What a nanobody needs in order to hold one face of a bacterial thioesterase

Let us begin with the ground the binder covers. The target is a thioesterase from a Chloroflexota bacterium, possibly one domain of it, and the binder is a nanobody of 118 residues. The covered surface mixes strands, a helix and loops. Greasy valines sit beside arginines on the strands, and a loop near the end of the chain carries a phenylalanine between a lysine and an arginine. Nobody has measured binding here: every structure and every effect described below is computed by a structure prediction model.

Target sequence: MAKPLDPGMSVEETIETRPGMGVKHVGPVEMLSTPSMIGMMEGVCLKVLQQSLEGSITSVGYHVDVKHLAPHPVGKPVRVKSTFVNSDGRRYTFQVQAYSGEVKIGEGTHTRVAVDPSKFRQRPPGS
Starting binder sequence: QVQLQESGGGLVQPGGSLRLSCIASGRTSGIIVYGWFRQVPGKERTFVSGILVENDKTYYVNSVKGRFTISRDRAKNTVYLQMNSLKPEDTAVYYCAAMDIEEEQDYWGQGTQVTVSS

Co-folded model of the target and the binder:
């Protein structure tokens, strides 16, 4: 099963943004889209969790509750912080923040479900 | 509420090939992993292969790596297990299984017999 993470453990990454990660319907400059910001937040959470998972155990995204607080022009890096909050052994919850320089552009929570593809939960047919 | 139906089992000589199919029907939108397990009489089911729905990442027990390939046809809601270079040790009932993100219990098919014998 997954190794315990220590509550409060955090990781921060600086992530480049590239054309295609934004939208232009707000103005002439491509601005980072909400889905792309969320994807970056999920990616950092995945990396944190995967460091603590054994062998073939992985995780999938389950829940996202994130506010997109401010715009960010595509082409500049985004700083993403993920902080482990708690787990019940299957679901792992993180606090996430994203920054454009000093400006917080997003924050919220993300929950991932740990999965061991080799261990299905038992109830054979006919039980 | 997912139903799984396996097919493609049979009798084959050592070194031969078979392709198992598992058709998933019902409410499949929550399924995150499909897997193949096998069971020899008198023993527990053991893992053979698995595939993540999200990105099609595959997993294998060591004894089948290089010989078996799991895959999916998303349009047909079907999971395959291509079994090559079959050995007598591969003789078993093969079960398809599915894991749901919300549900605590997993889904299982009825099984299909694979027999590798001269």
């Amino acid at each position: 099963m997954a190794k315990p993470l220590d509550p409060g453990m955090s990781v921060e990454e600086t992530i480049e943004t590239r054309p295609g990660m934004g939208v232009k319907h707000v103005g002439p400059v491509e601005m980072l889209s909400t889905p792309s910001m969320i994807g970056m937040m999920e990616g950092v959470c995945l990396k944190v969790l995967q460091q603590s998972l054994e062998g073939s155990i992985t995780s999938v995204g389950y829940h996202v509750d994130v506010k997109h607080l401010a715009p960010h022009p595509v082409g500049k890096p985004v700083r993403v912080k993920s902080t482990f909050v708690n787990s019940d052994g299957r679901r792992y919850t993180f606090q996430v923040q994203a920054y454009s320089g000093e400006v917080k552009i997003g924050e919220g929570t993300h929950t991932r479900v740990a999965v061991d593809p080799s261990k299905f939960r038992q109830r054979p047919p006919g039980s | 509420q997912v139903q799984l139906q396996e097919s493609g089992g049979g009798l084959v000589q050592p070194g031969g090939s078979l392709r198992l199919s598992c058709i998933a029907s019902g409410r499949t939108s929550g399924i995150i992993v499909y897997g193949w397990f096998r069971q020899v009489p008198g023993k527990e089911r053991t893992f053979v292969s698995g595939i993540l729905v999200e990105n099609d990442k595959t997993y294998y027990v060591n004894s089948v790596k290089g010989r078996f390939t799991i895959s999916r046809d998303r349009a047909k809601n079907t999971v395959y297990l291509q079994m090559n270079s079959l050995k007598p040790e591969d003789t078993a009932v093969y079960y398809c299984a599915a894991m749901d993100i919300e549900e605590e219990q997993d889904y299982w098919g009825q099984g299909t017999q694979v027999t590798v014998s001269s």

Residues are numbered straight along each chain shown, not by an antibody scheme. On the target, F120 is the phenylalanine in that loop, with K119 and R121 on either side. V60, Y62, V113 and V115 lie on the strands, near R90, R91 and R112. In the starting design the binder's third loop, CDR3, leans on F120 through A97, M99 and D106, while its I101 and E102 reach Y62. CDR1 and CDR2 cover V60, V115, T58 and P117. At each step we alter the working design, and a variant replaces it only if it is predicted to do better.

We start with K57R/M99K. In CDR2, K57 has no steady contact with the target; in CDR3, M99 packs against F120. Does K57R/M99K help or hurt? Helps, by the model's prediction, so this pair enters the working design. K99 still packs on F120, adds V115, and its side chain hydrogen-bonds to the backbone of K119. R57 finds no steady contact. A likely reason is that lysine offers both a greasy stem and a polar tip, though the two replacements came together and the credit cannot be divided.

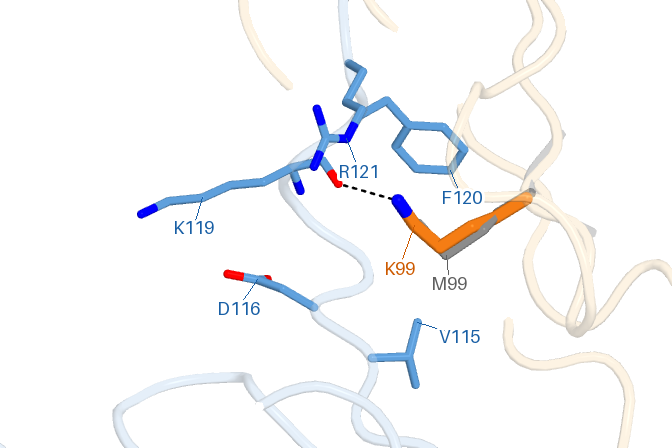
Close-up of M99K beside target residues V115, K119, F120 and R121, with the old side chain in gray, the new one in orange and the target in blue. These views use one predicted model apiece and draw its polar contacts as dashes; a bond that most other predictions lack is treated as absent in the text.

Now consider G35A/L52S. G35, in CDR1, only grazes F120, and L52, in CDR2, packs on T58. I'm sorry to bother you, but could you say whether this pair is a favourable change for binding the target? No, unfavourable, the model predicts, and the working design stays. A35 does pack on F120, and E54 gains a salt bridge with R112 and a hydrogen bond to the backbone of G61. But S52 merely brushes V60, and E102 no longer packs on Y62. Serine is small and polar, which probably suits this greasy spot poorly.

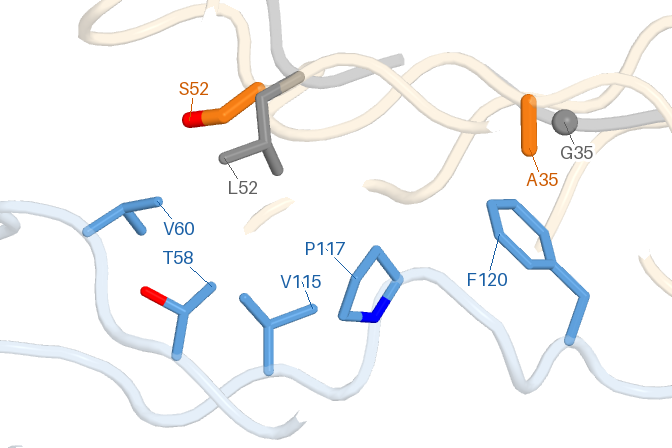
Close-up of G35A and L52S near target residues T58, V60, V115, P117 and F120.

Next comes Y59I/D106I. Y59, in CDR2, packs on P117. D106, in CDR3, packs on F120, and its side chain hydrogen-bonds to the backbone of R121. Real talk, is Y59I/D106I bad news for binding? Yes, predicted binding suffers badly, and we keep the working design. The model finds no placement it trusts, so there are no new contacts to read. Isoleucine cannot make the aspartate's hydrogen bond, which may be part of the trouble, but the change at 59 shares the blame.

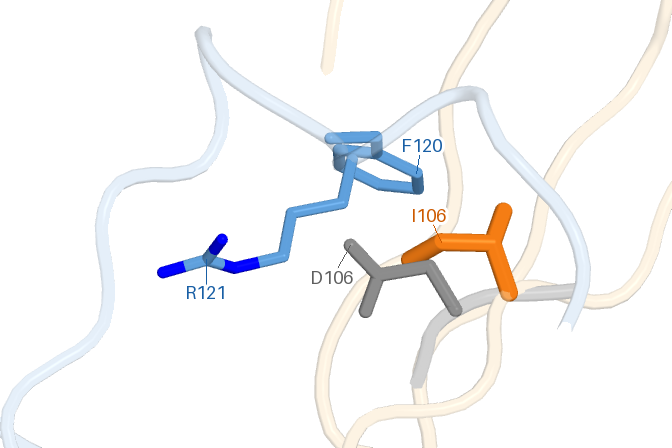
Close-up of D106I with target residues F120 and R121.

What about two neighbours in CDR3, E103H/E104T? E103 only skims R90, while E104 makes a hydrogen bond to R121 through its own backbone. Does the pair reduce the binder's affinity for the target? No, the prediction leaves it about as it is, and the working design is unchanged. H103 skims R90 as before, and T104 keeps the backbone bond. That fits a simple idea: a bond made by the backbone need not depend on which side chain is attached.

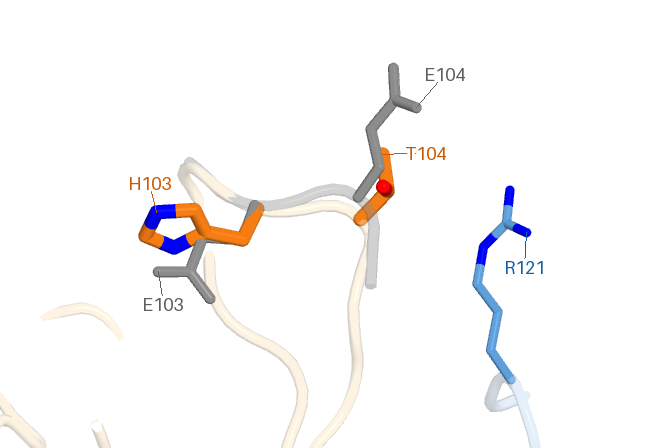
Close-up of E103H and E104T beside target residue R121.

Now K99M/D106V. K99 packs on V115 and F120 and hydrogen-bonds to the backbone of K119; D106 packs on F120 and hydrogen-bonds to the backbone of R121. Would the K99M/D106V variant be preferred over the working design for engaging the target? No, the working design is predicted to bind better, and it stays. M99 still packs on V115 and F120, and V106 packs on F120 and R121. What disappears is both side-chain hydrogen bonds, which neither methionine nor valine can supply here. Packing alone, it seems, does not make up for them.

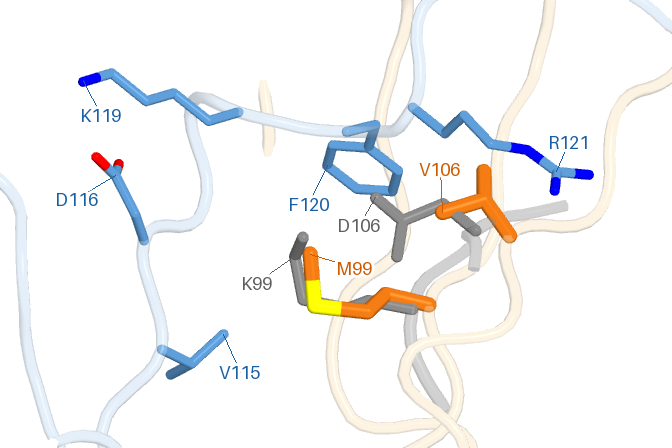
Close-up of K99M and D106V near target residues V115, K119, F120 and R121.

Let us try V33S/N55R. V33, in CDR1, packs on P117 and F120, while N55, in CDR2, has no steady contact. Does V33S/N55R help or hurt? Helps, according to the prediction, and the pair is carried forward. S33 now only grazes P117 and F120, so something is given up there. R55 comes near G39 and E42, L52 moves from T58 to V115, and E54 hydrogen-bonds to the backbone of G61. A positive charge near the target's E42 is a plausible source of the gain, though the pair was never separated.

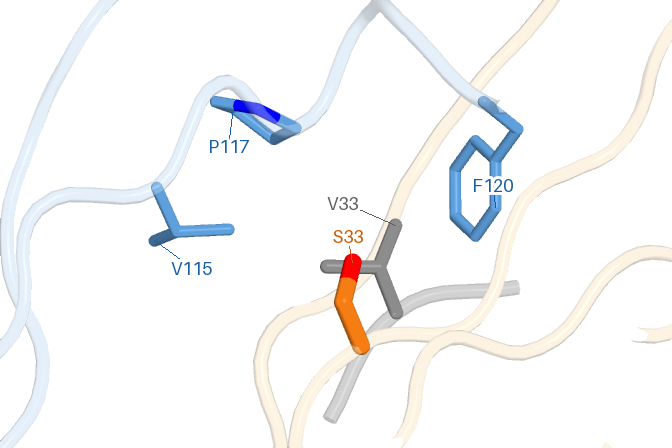
Close-up of V33S beside target residues V115, P117 and F120.

With R55 in place, look at R55N/E102D. R55 grazes G39 and E42. E102 packs on Y62, hydrogen-bonds to it, and forms a salt bridge with R91. I'm sorry to bother you again, but could you say whether R55N/E102D is favourable for binding the target? No, it is predicted to be strongly unfavourable, and the working design stands. D102 keeps all of E102's contacts and even adds a backbone hydrogen bond to R91. N55, however, touches nothing steadily, and E54 loses its salt bridge with R112. Losing the positive charge at 55 may matter, since the contacts at 102 do not explain the drop.

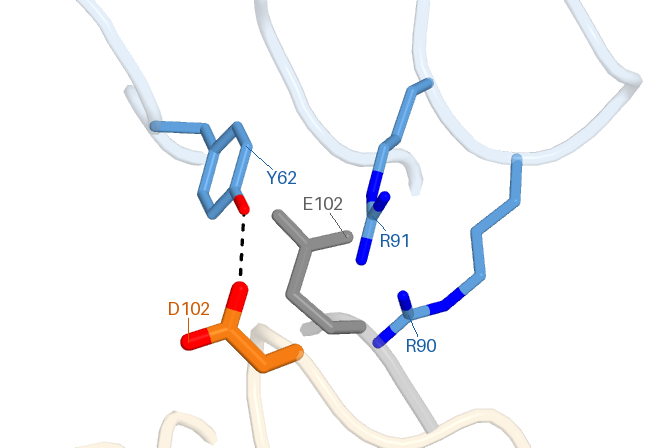
Close-up of E102D with target residues Y62, R90 and R91.

The same aspartate returns in G35D/E102D. G35 still grazes F120, and E102 still holds Y62 and R91. Real talk, is G35D/E102D bad news for binding? Yes, predicted binding suffers heavily, and the working design is kept. The model offers no placement we can trust, so the new contacts stay unknown. One inference is that a charged side chain at 35 sits poorly near the aromatic F120. E102D is present too, and neither step tests it alone.

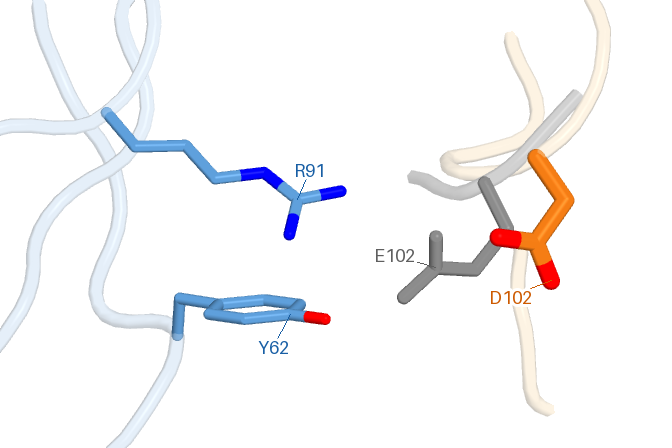
Close-up of E102D laid onto the earlier design's pose, with target residues Y62 and R91.

Now take G35L/K99V. G35 grazes F120, and K99 packs on V115 and F120 while bonding to the backbone of K119. Does this pair reduce the binder's affinity for the target? Yes, the model expects a large reduction, and the working design remains. The binder settles in a different pose, where L35 only brushes V60 and V115, and V99 makes light contact with several residues, among them V113 and F120. Leucine is far bulkier than glycine, so crowding at 35 is one possible cause.

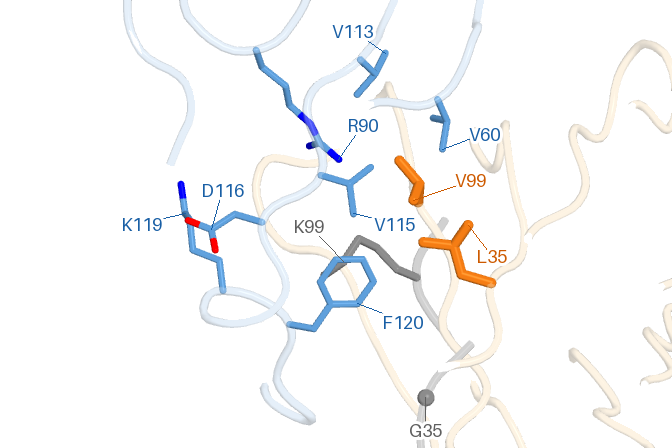
Close-up of G35L and K99V near target residues V60, R90, V113, V115, K119 and F120.

Consider A97F/I101M, both in CDR3. A97 packs on F120. I101 packs on Y62 and V113, and its backbone hydrogen-bonds to R90. Would the A97F/I101M variant be preferred over the working design for engaging the target? No, the working design is predicted to bind better, and it stays. F97 still packs on F120, and M101 still packs on Y62 and V113, but the backbone bond to R90 is gone and E102 lets go of Y62. The much larger phenylalanine may push the loop out of place.

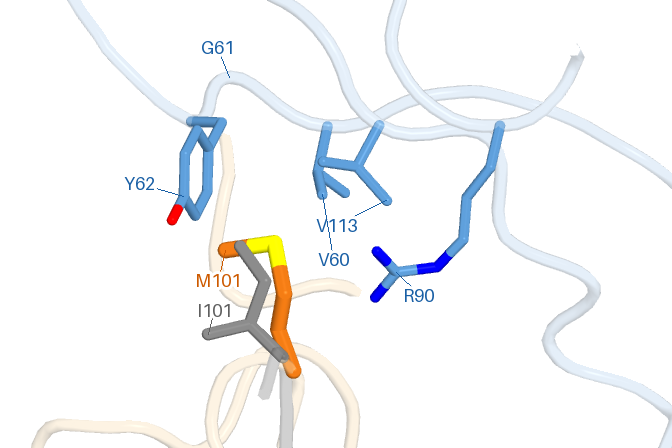
Close-up of I101M with target residues V60, G61, Y62, R90 and V113.

Here are two polar side chains, G35S/K99Q. G35 grazes F120, and K99 has its packing on V115 and F120 and its bond to the backbone of K119. Does G35S/K99Q help or hurt? Hurts, and by a wide margin in the prediction, so the working design is untouched. Yet S35 hydrogen-bonds to the backbone of P117 and packs on F120, and Q99 keeps the bond to K119. Against that, Q99 no longer packs on V115, I32 leaves V60, and E54 lets go of both V60 and G61. Lost greasy packing may contribute, but the contacts do not account for so large a fall.

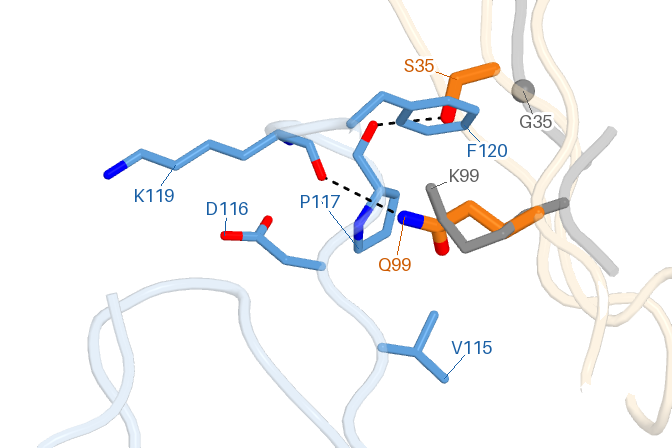
Close-up of G35S and K99Q beside target residues V115, P117, K119 and F120.

Next, S33R/R55L. S33 grazes P117 and F120, and R55 grazes G39 and E42. I'm sorry to keep asking, but could you say whether S33R/R55L is a favourable change for binding the target? No, very unfavourable by prediction, and the working design stays. No trustworthy placement emerges, so we cannot say what R33 or L55 would touch. Leucine does remove the positive charge near E42, which may hurt, but the large arginine at 33 arrives in the same step.

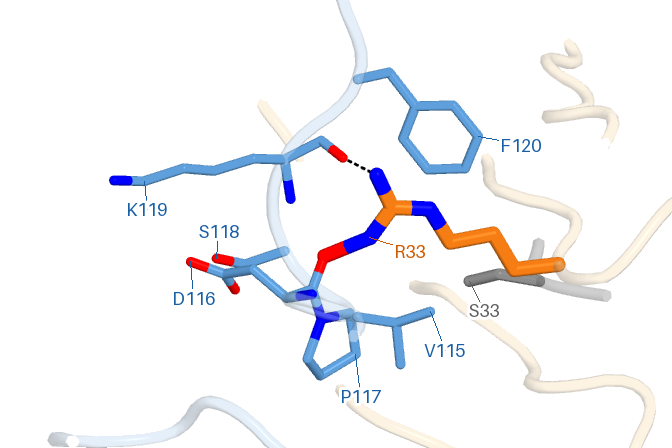
Close-up of S33R near target residues V115, P117, S118, K119 and F120.

Position 55 comes up once more, in R55S/E104N. R55 grazes G39 and E42, and E104 now only grazes R121. Real talk, is R55S/E104N bad news for binding? Yes, predicted binding drops sharply, and the working design holds. S55 has no steady contact, while N104 grazes R90 and R121. Next door, E54 loses V60, its bond to the backbone of G61 and its salt bridge with R112. A short, uncharged serine offers nothing to E42, which again fits a need for arginine here, with the change at 104 as a caveat.

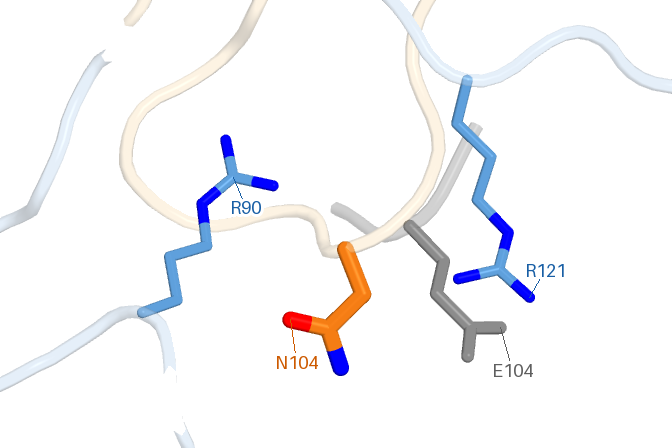
Close-up of E104N with target residues R90 and R121.

Stay in CDR3 for D100Y/E104P. D100 has no steady contact with the target, and E104 grazes R121. Does this pair reduce the binder's affinity for the target? No, it is predicted to raise it, and both replacements join the working design. Y100 still finds no steady contact, but P104 makes a backbone hydrogen bond to R121, and R45 in the framework now packs on Q122. Proline's restricted backbone may help hold the loop in place. What Y100 contributes, the contacts do not show.

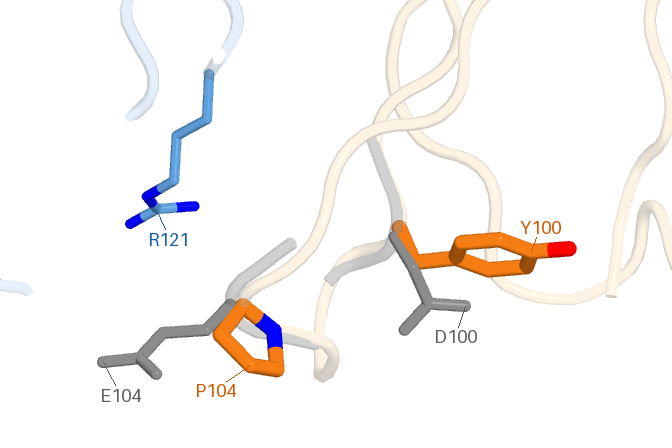
Close-up of D100Y and E104P beside target residue R121.

Now we test CDR2 with E54S/R57K. E54 packs on V60, hydrogen-bonds to the backbone of G61 and forms a salt bridge with R112, despite having the like-charged E42 close by. R57 packs on L46 and hydrogen-bonds to T58 and to the backbone of S59. Would the E54S/R57K variant be preferred over the working design for engaging the target? No, the working design is predicted to bind far better, and it stays. S54 and K57 both lose all steady contact, and I32 and L52 come away from V115. Serine has no charge to pair with R112, a likely part of the loss.

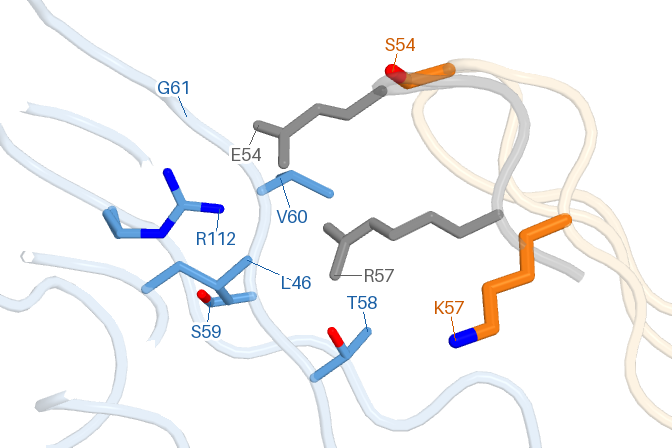
Close-up of E54S and R57K near target residues L46, T58, S59, G61 and R112.

Two tyrosines now, in Y34G/Y59F. Y34, in CDR1, grazes F120, and Y59 packs on P117. Does Y34G/Y59F help or hurt? Neither; the prediction is about level, and the working design is kept. G34 still grazes F120, and F59 still packs on P117. Phenylalanine keeps the aromatic ring, so tyrosine's hydroxyl is probably not needed at 59.

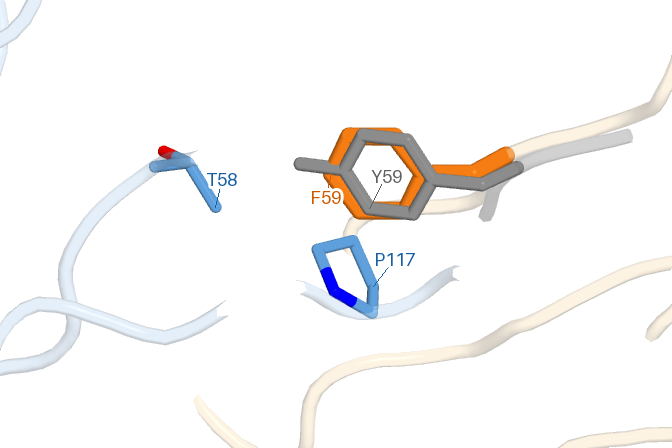
Close-up of Y59F with target residues T58 and P117.

Consider two prolines, I32P/I101P. I32 packs on V60 and V115. I101 packs on Y62 and V113 and bonds to R90 through its backbone. I'm sorry to bother you, but could you say whether I32P/I101P is a favourable change for binding the target? No, unfavourable in the prediction, and the working design stays. P32 keeps V60 but loses V115. P101 moves to V115, giving up Y62, V113 and the backbone bond. New salt bridges from E102 to R90 and from D106 to R121 do not rescue it. Proline is smaller than isoleucine and more constrained, which may explain the poorer fit.

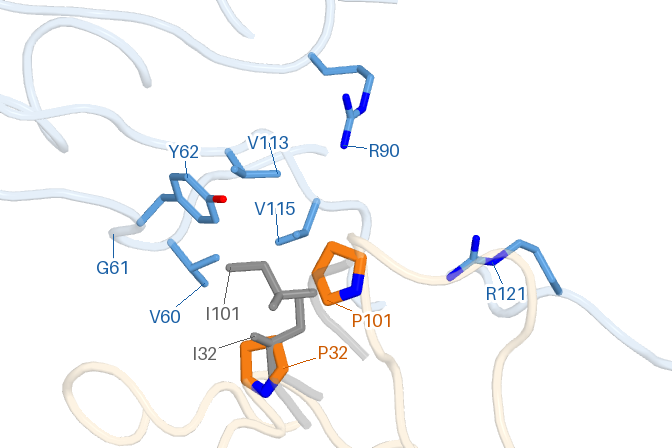
Close-up of I32P and I101P near target residues V60, Y62, R90, V113 and V115.

And L52W/D106Y? L52 packs on V115, while D106 packs on F120 and R121 and hydrogen-bonds to the backbone of R121. Real talk, is L52W/D106Y bad news for binding? Yes, predicted binding falls steeply, and the working design remains. The model has no reliable placement for the variant, so its contacts cannot be read. Tyrosine lacks the aspartate's negative charge beside R121, one possible cause, though the bulky tryptophan at 52 may matter as well.

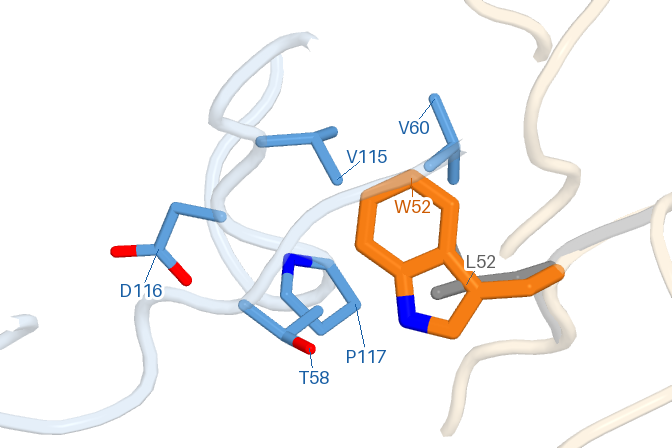
Close-up of L52W laid onto the earlier design's pose, with target residues T58, V60, V115 and P117.

That was the last step, so the working design is now the overall best. It carries K57R/M99K, V33S/N55R and D100Y/E104P, and it is predicted to bind far better than the starting design.

Final binder sequence: QVQLQESGGGLVQPGGSLRLSCIASGRTSGIISYGWFRQVPGKERTFVSGILVERDRTYYVNSVKGRFTISRDRAKNTVYLQMNSLKPEDTAVYYCAAKYIEEPQDYWGQGTQVTVSS

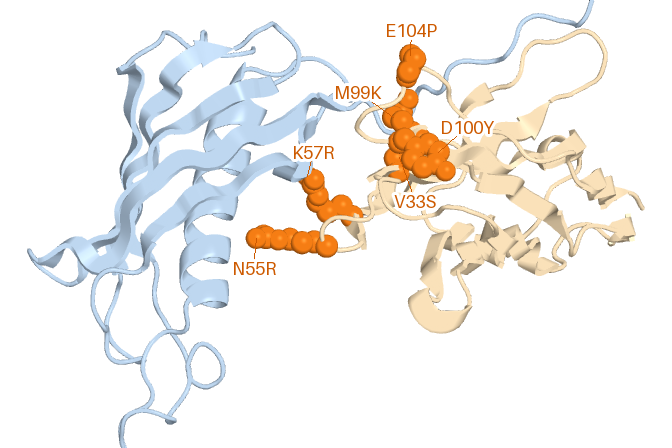
The whole final complex, with the target in pale blue, the binder in pale orange and the side chains that differ from the start as orange spheres.

So what does this target want from a binder? The predictions favor a greasy centre with well-placed polar groups around it. Around F120 and R121, they favor an acid at 106: isoleucine, valine and tyrosine all fare worse there, though always with a partner change. At 99 they favor lysine, which packs on V115 and F120 and bonds to the backbone of K119; methionine, valine and glutamine each come in losing pairs. At 35, glycine looks safest, since alanine, serine, leucine and aspartate all accompany losses. On the strands, isoleucine suits 32 and 101, and leucine suits 52, where neither a small polar serine nor a large tryptophan does well in its pair. In CDR2, the predictions favor glutamate at 54 for R112 and G61, and arginine at 55 near E42, as asparagine, leucine and serine there all go with large losses. Arginine at 57 makes good contacts, but its own share is unproven. Glutamate at 102 is best left alone, even though aspartate can keep its contacts. Some places look more forgiving: 59 accepts either aromatic ring, and 104 can contribute through its backbone, with threonine and proline both tolerated in their pairs. Avoid, above all, trading the polar groups at 54, 99 and 106 for side chains that cannot do their work, and avoid adding bulk where the binder already fits closely. Since most replacements were tested in pairs, treat each of these as a strong hint to be tested singly.